# Designing a nanobody against a DUF7689 protein

The target is a bacterial DUF7689 domain-containing protein, possibly represented here by just one domain.

Target sequence: MESLVEVFGGLDYEPCGNNGLESGFEKIALYERDGRFEHAALQTSTGRWRSKMGEGPVIEHPSPESLADGMYGNPTILMRRRRG

Starting binder, a 124-residue nanobody: EVQLVESGGGLVQPGGSLRLSCAASGRIDNILVMGWYRQAPGKGRELVAGIASTSSSTGYADSVKGRFTISRDNAKNTLYLQMNSLRPEDTAVYYCAFFRLNTDGPDPYIETYWGQGTLVTVSS

Modelled complex:
Amino acid sequence: MESLVEVFGGLDYEPCGNNGLESGFEKIALYERDGRFEHAALQTSTGRWRSKMGEGPVIEHPSPESLADGMYGNPTILMRRRRG
Amino acid sequence: EVQLVESGGGLVQPGGSLRLSCAASGRIDNILVMGWYRQAPGKGRELVAGIASTSSSTGYADSVKGRFTISRDNAKNTLYLQMNSLRPEDTAVYYCAFFRLNTDGPDPYIETYWGQGTLVTVSS
């Protein structure tokens, strides 16, 4: 996960500790299992979270934690960047 | 949709080298991150190397640092993994993955796409 955090840093993302909406920022949650990246979700304008795996459906959920301990692992890292 | 096709896997002796390729086609605008993952039998899928789409920012798993190099050719929409000094523990199916930002609707989301994998076997 540290290496993937570095890669997203190249896109101006920075770690953050808050999954709430922040004006002017876009947020992602990075999911890991046993230190391995499994999934990423993006915060919507309403504070809900969305993602899509391959040809699967778009999924939407109220918080990063609502998918925790499932097939996608746990949302251990939140990152944000300023909207352009 | 994005289609990813890996190639370049095979059987190689310890200490050898292989170069993996991942050709991307379909809707390849707004790619955020590209990466190589591997899955050994009975284990979970792990990140090997990643690269940001709009910068030279890269990341590597500790087990491959100094031996593997990720790179890309934007003109060919192809991601590469140069693997040197291969070891038996590098034996796995290697997958490429692309993370794309979908901005078609009022609320964007991240799309994650995987290739079908290419087998790398390192054995004497």

The target's site combines a helical patch, including V7, F8, G10 and L11, with strands bearing hydrophobic I28, F37, L42 and V58 and basic R50 and K52. Numbering is sequential along each chain, not by an antibody scheme.

Each round edits the best binder so far, called the incumbent. All structures, and all verdicts on binding, are computed rather than measured.

## Round 1: A52Y

Binder A52, in the CDR2 loop, rests against target L11. Is the predicted effect of A52Y on affinity positive, negative, or null?

Result: Negative. No reliable pose emerges, but tyrosine may be too bulky so near the helix.

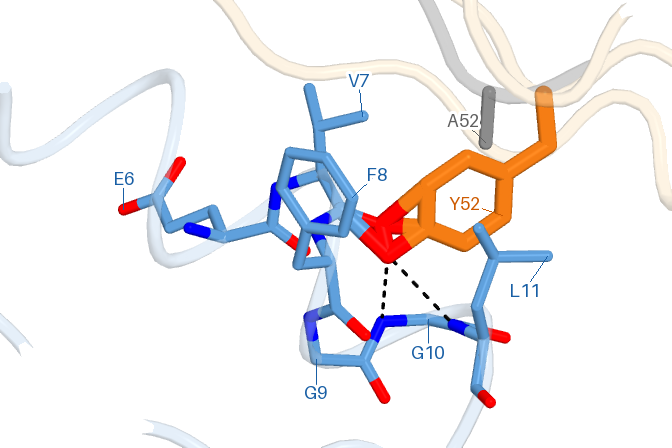
A52Y beside target residues E6 to L11, with the old side chain gray, the new one orange and the target's residues blue. Each close-up shows one of several predicted models, with close polar atoms joined by dashes; only those that persist from model to model count as bonds in the text.

## Round 2: V33D/F99I

V33 in CDR1 contacts target V7 and F8, while F99 in CDR3 meets target F37. Does V33D/F99I improve, impair, or maintain predicted binding?

Result: It likely impairs it, and the binder's placement is uncertain. Charge against a hydrophobic patch or the loss of an aromatic ring could each be responsible.

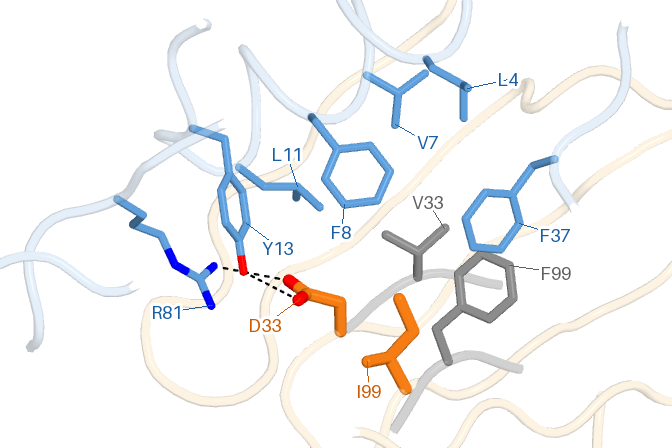
V33D/F99I with target V7, F8 and F37.

## Round 3: Y109F/T112V

In CDR3, Y109 lies against target R50, S51, K52 and V58. Binder T112 touches target M53 and makes backbone hydrogen bonds with target K52 and G54. True or false: Y109F/T112V binds about as well as the incumbent?

Result: False; it is predicted to bind worse. Both edits remove a hydroxyl, but no dependable pose shows whether either loss matters.

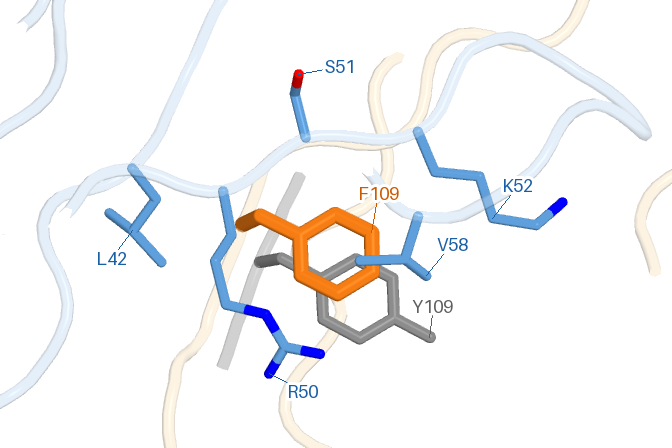
Y109F, laid onto the earlier design's pose, with target R50, K52 and V58.

## Round 4: V33N/D107H

Binder V33 sits on target V7 and F8. D107 in CDR3 contacts target T44 and R50, hydrogen-bonding to target S45 and, through its own backbone, target R50. Should V33N/D107H be avoided?

Result: Yes, predicted binding drops, and the complex is poorly defined. Asparagine may be too polar for the helical patch, or histidine may disrupt aspartate's bonds.

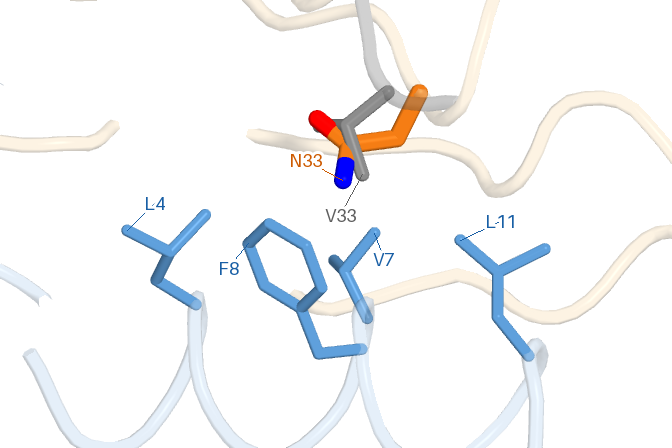
V33N with target L4, V7, F8 and L11.

## Round 5: G59N/D107W

G59 in CDR2 grazes target S3, E6 and V7, and binder D107 engages target T44, S45 and R50. What does G59N/D107W do to target engagement?

Result: Weaker engagement is predicted, without a trustworthy pose. Both edits add bulk, so crowding at either position is plausible.

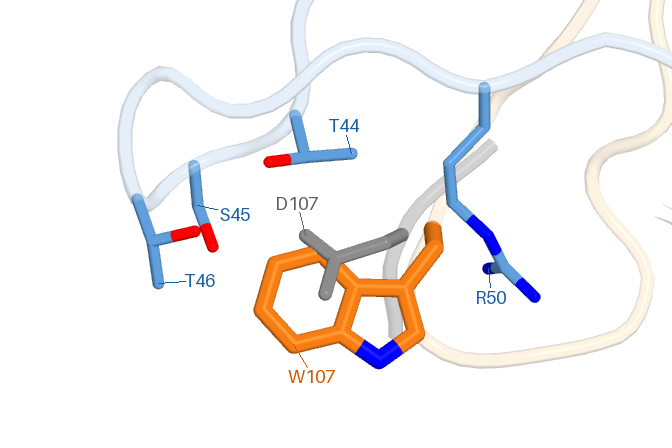
D107W, laid onto the earlier design's pose, with target T44, S45 and R50.

## Round 6: S57A/T112V

S57 in CDR2 hydrogen-bonds to the backbone of target E6. Binder T112 pairs its backbone with target K52 and G54 and touches target M53. Is the predicted effect of S57A/T112V on affinity positive, negative, or null?

Result: Positive, and both edits join the incumbent. A57 only brushes target E6, V7 and G10, as V112 does target E38. Binder E1 loses its salt bridge to target K52, while target R50 loses its backbone bond from binder D107 and its packing with binder Y109. These contacts do not explain the gain, and neither edit can be credited alone.

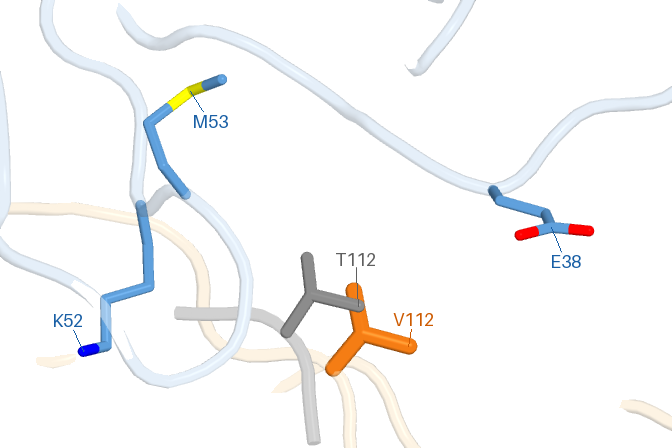
T112V with target E38, K52 and M53.

## Round 7: S53T

S53 in CDR2 makes only glancing contact with target L11. Does S53T improve, impair, or maintain predicted binding?

Result: It likely impairs it. No convincing pose is found; threonine's branched side chain may disturb the loop's shape.

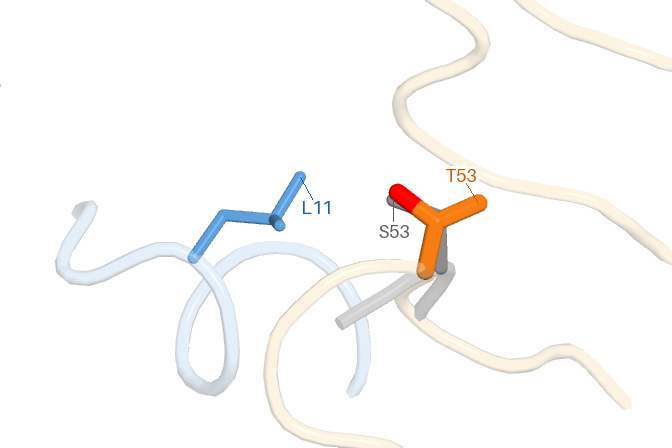
S53T beside target L11.

## Round 8: A52D

Binder A52 now nestles against target G10 and L11. True or false: A52D binds about as well as the incumbent?

Result: False; it is predicted to bind far worse, with no settled pose. Burying a charge is probably costly here. With A52Y, this suggests a snug space suited to a small, nonpolar residue.

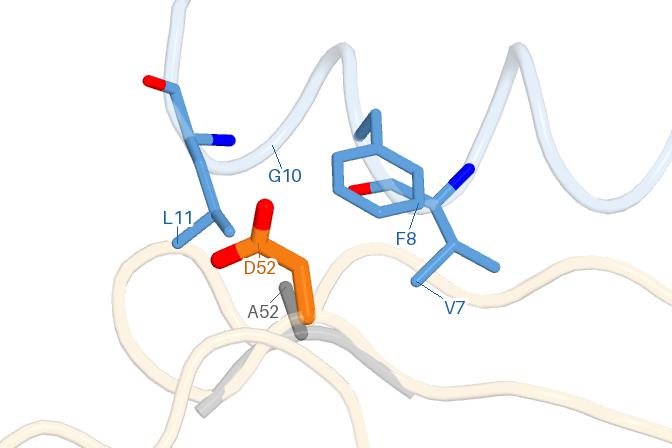
A52D, laid onto the earlier design's pose, with target V7, F8, G10 and L11.

## Round 9: S56D

S56 in CDR2 has no consistent contact with the target. Should S56D be avoided?

Result: Not necessarily; it is predicted to be neutral, and the incumbent stays. Binder D107 regains its backbone bond to target R50, but D56 finds no steady partner, which may be why its charge is tolerated.

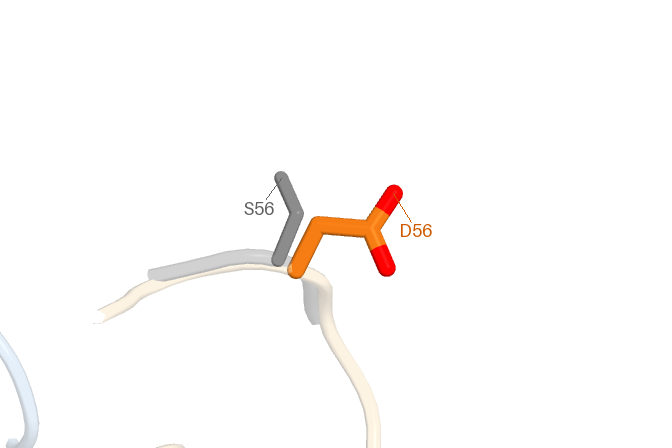
S56D, with no target residue near enough to draw.

## Round 10: S53L/Y109S

Binder S53 skims target L11, and binder Y109 leans on target K52 and V58. What follows from S53L/Y109S for target engagement?

Result: Much weaker engagement is expected, and the pose is unreliable. Serine probably cannot replace the ring's packing, though leucine may also upset CDR2.

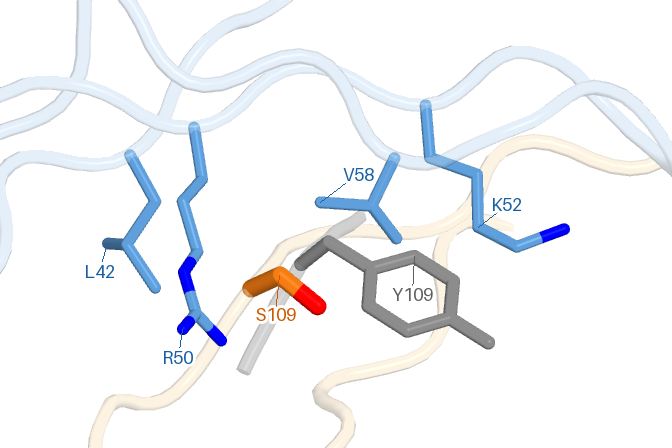
Y109S with target L42, R50, K52 and V58.

## Round 11: E111S

E111 in CDR3 starts out against target K52 but has no lasting contact in the incumbent. Is the predicted effect of E111S on affinity positive, negative, or null?

Result: Positive, so E111S is carried forward. S111 lightly touches target K52. The benefit may come from removing a long, charged side chain that lacks a steady partner.

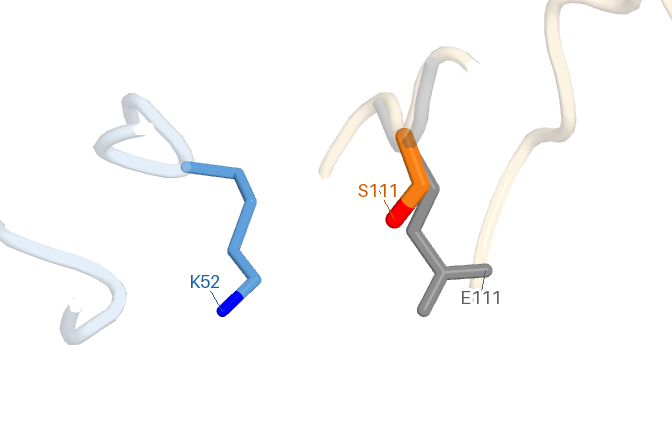
E111S beside target K52.

## Round 12: P108G/Y109R

In CDR3, P108 rests on target L42, and Y109 on target K52 and V58. Does P108G/Y109R improve, impair, or maintain predicted binding?

Result: It likely impairs it severely, leaving no credible pose. Glycine may loosen the loop, while arginine may be repelled by the basic surface.

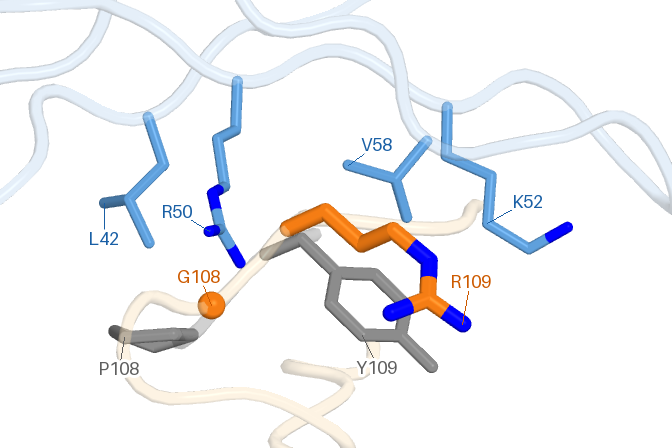
P108G/Y109R with target L42, R50, K52 and V58.

## Round 13: S55G

S55 in CDR2 hydrogen-bonds to the backbone of target G10. True or false: S55G binds about as well as the incumbent?

Result: False; it is predicted to bind far better and becomes the incumbent. G55 makes no stable contact, but binder T54 and S56 both now hydrogen-bond to the backbone of target G10. Glycine's flexibility probably permits a turn that trades one bond for two.

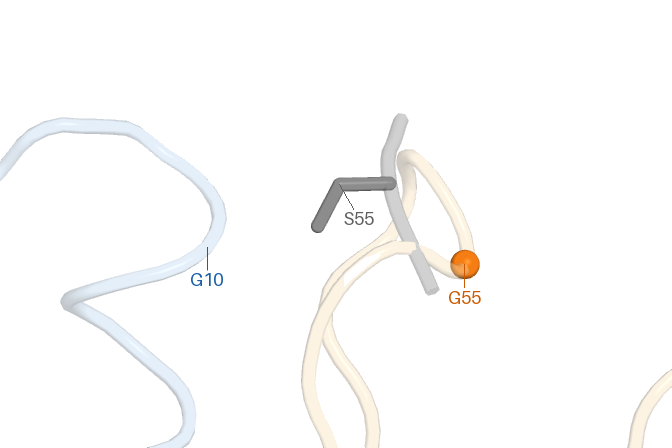
S55G beside target G10.

## Round 14: S53T/S56P

Binder S53 just reaches target L11, and binder S56 bonds to the backbone of target G10. Should S53T/S56P be avoided?

Result: Yes, predicted binding drops sharply. T53 still grazes target L11, but neither P56 nor binder T54 bonds to target G10. Proline cannot donate a hydrogen bond and may distort the turn, though S53T is also unfavorable alone in round 7.

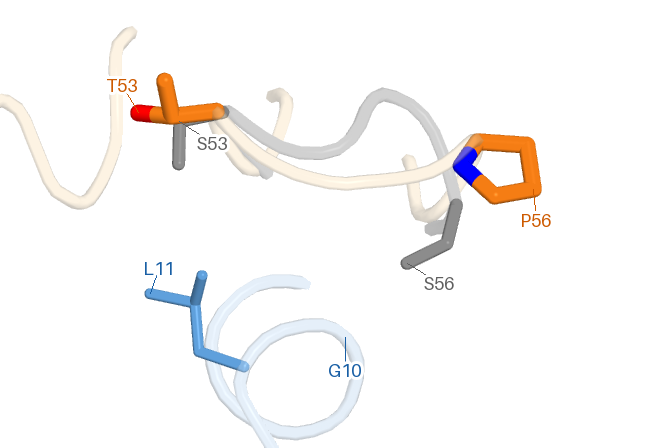
S53T/S56P with target G10 and L11.

## Round 15: Y109R

Binder Y109 lies across target K52 and V58. What does Y109R alone mean for target engagement?

Result: Much weaker engagement is predicted. R109 keeps contact with target V58 but loses target K52, and binder D107 leaves target T44. Binder Y60 gains a backbone hydrogen bond to target S3, evidently too little to compensate. A positive charge probably fits poorly near target R50 and K52.

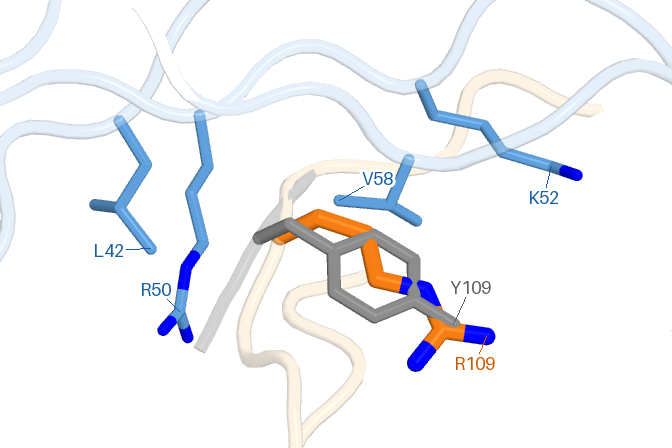
Y109R with target L42, R50, K52 and V58.

## Round 16: I51E

I51 in CDR2 has marginal contact with target V7. Is the predicted effect of I51E on affinity positive, negative, or null?

Result: Negative. E51 touches target V7 just as lightly, so contacts offer no explanation. Isoleucine may help support the binder's own fold.

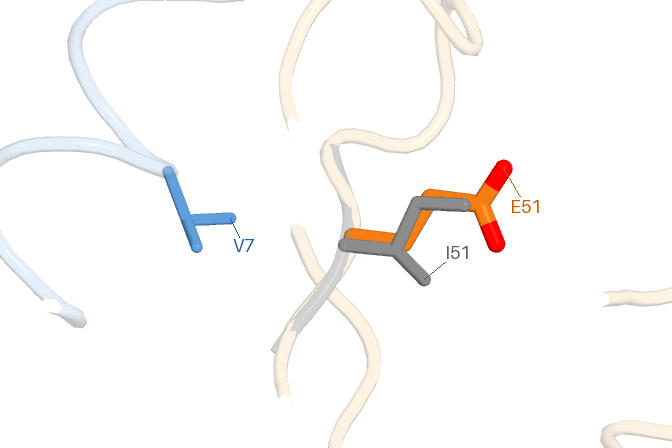
I51E beside target V7.

## Round 17: G59K

Binder G59 brushes target S3, E6 and V7. Does G59K improve, impair, or maintain predicted binding?

Result: It likely impairs it greatly. K59 presses against all three and forms a salt bridge with target E6, so the contacts leave the loss unexplained. A side chain here may hinder close seating on the helix, which would also fit round 5.

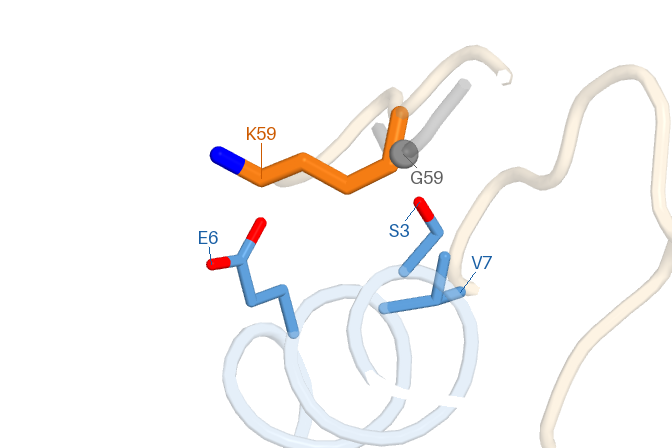
G59K with target S3, E6 and V7.

## Round 18: I110L/S111E

In CDR3, I110 sits among target I28, A40 and L42, while S111 grazes target K52. True or false: I110L/S111E binds about as well as the incumbent?

Result: False; it is predicted to bind far worse. L110 retains only target A40 of that trio, adding a backbone bond to target K52. E111 contacts target K52 and binder Y109 regains target R50, but binder A52 and T54 lose their hold on target G10. Leucine may fit the hydrophobic cluster poorly, though reversing the favorable E111S probably contributes.

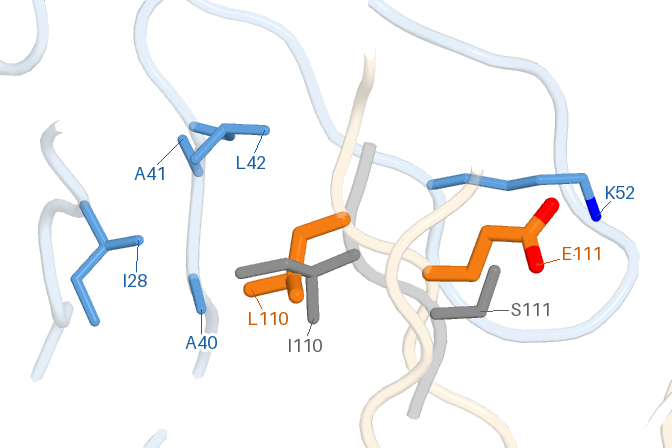
I110L/S111E with target I28, A40, L42 and K52.

## What does this target want from a binder?

The best design carries S55G/S57A/E111S/T112V and is predicted to bind far better than the start, with a confidently modelled interface.

Final sequence: EVQLVESGGGLVQPGGSLRLSCAASGRIDNILVMGWYRQAPGKGRELVAGIASTGSATGYADSVKGRFTISRDNAKNTLYLQMNSLRPEDTAVYYCAFFRLNTDGPDPYISVYWGQGTLVTVSS

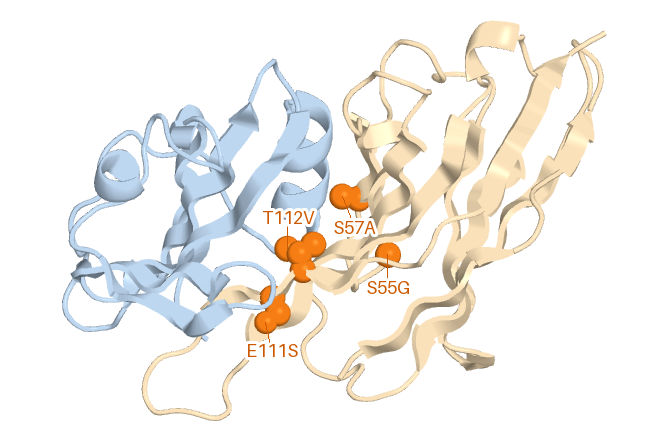
The final complex, with the target pale blue, the binder pale orange and side chains that differ from the start as orange spheres.

At the helical patch, the predictions favor nonpolar binder residues: V33 on target V7 and F8, L32 on target L11, framework L47 on target S3 and L4, and small A52 on target G10 and L11. They also favor glycine at binder position 55, flanked by T54 and S56 hydrogen-bonding to the target backbone.

Along the strands, the favored CDR3 is largely hydrophobic: F99 and V112 on target F37, P108 on target L42, aromatic Y109 on target K52 and V58, and branched I110 among target I28, A40 and L42. Binder D107 meets target T44 and R50, and serine is preferred to glutamate at binder position 111.

In the binder, the predictions discourage bulk or charge at 52, glutamate at 51, threonine at 53, lysine at 59 and arginine at 109. Polar residues at 33, proline at 56 and leucine at 110 are suspect, though tested only alongside other edits. Extra contacts, even a salt bridge, do not ensure better predicted binding.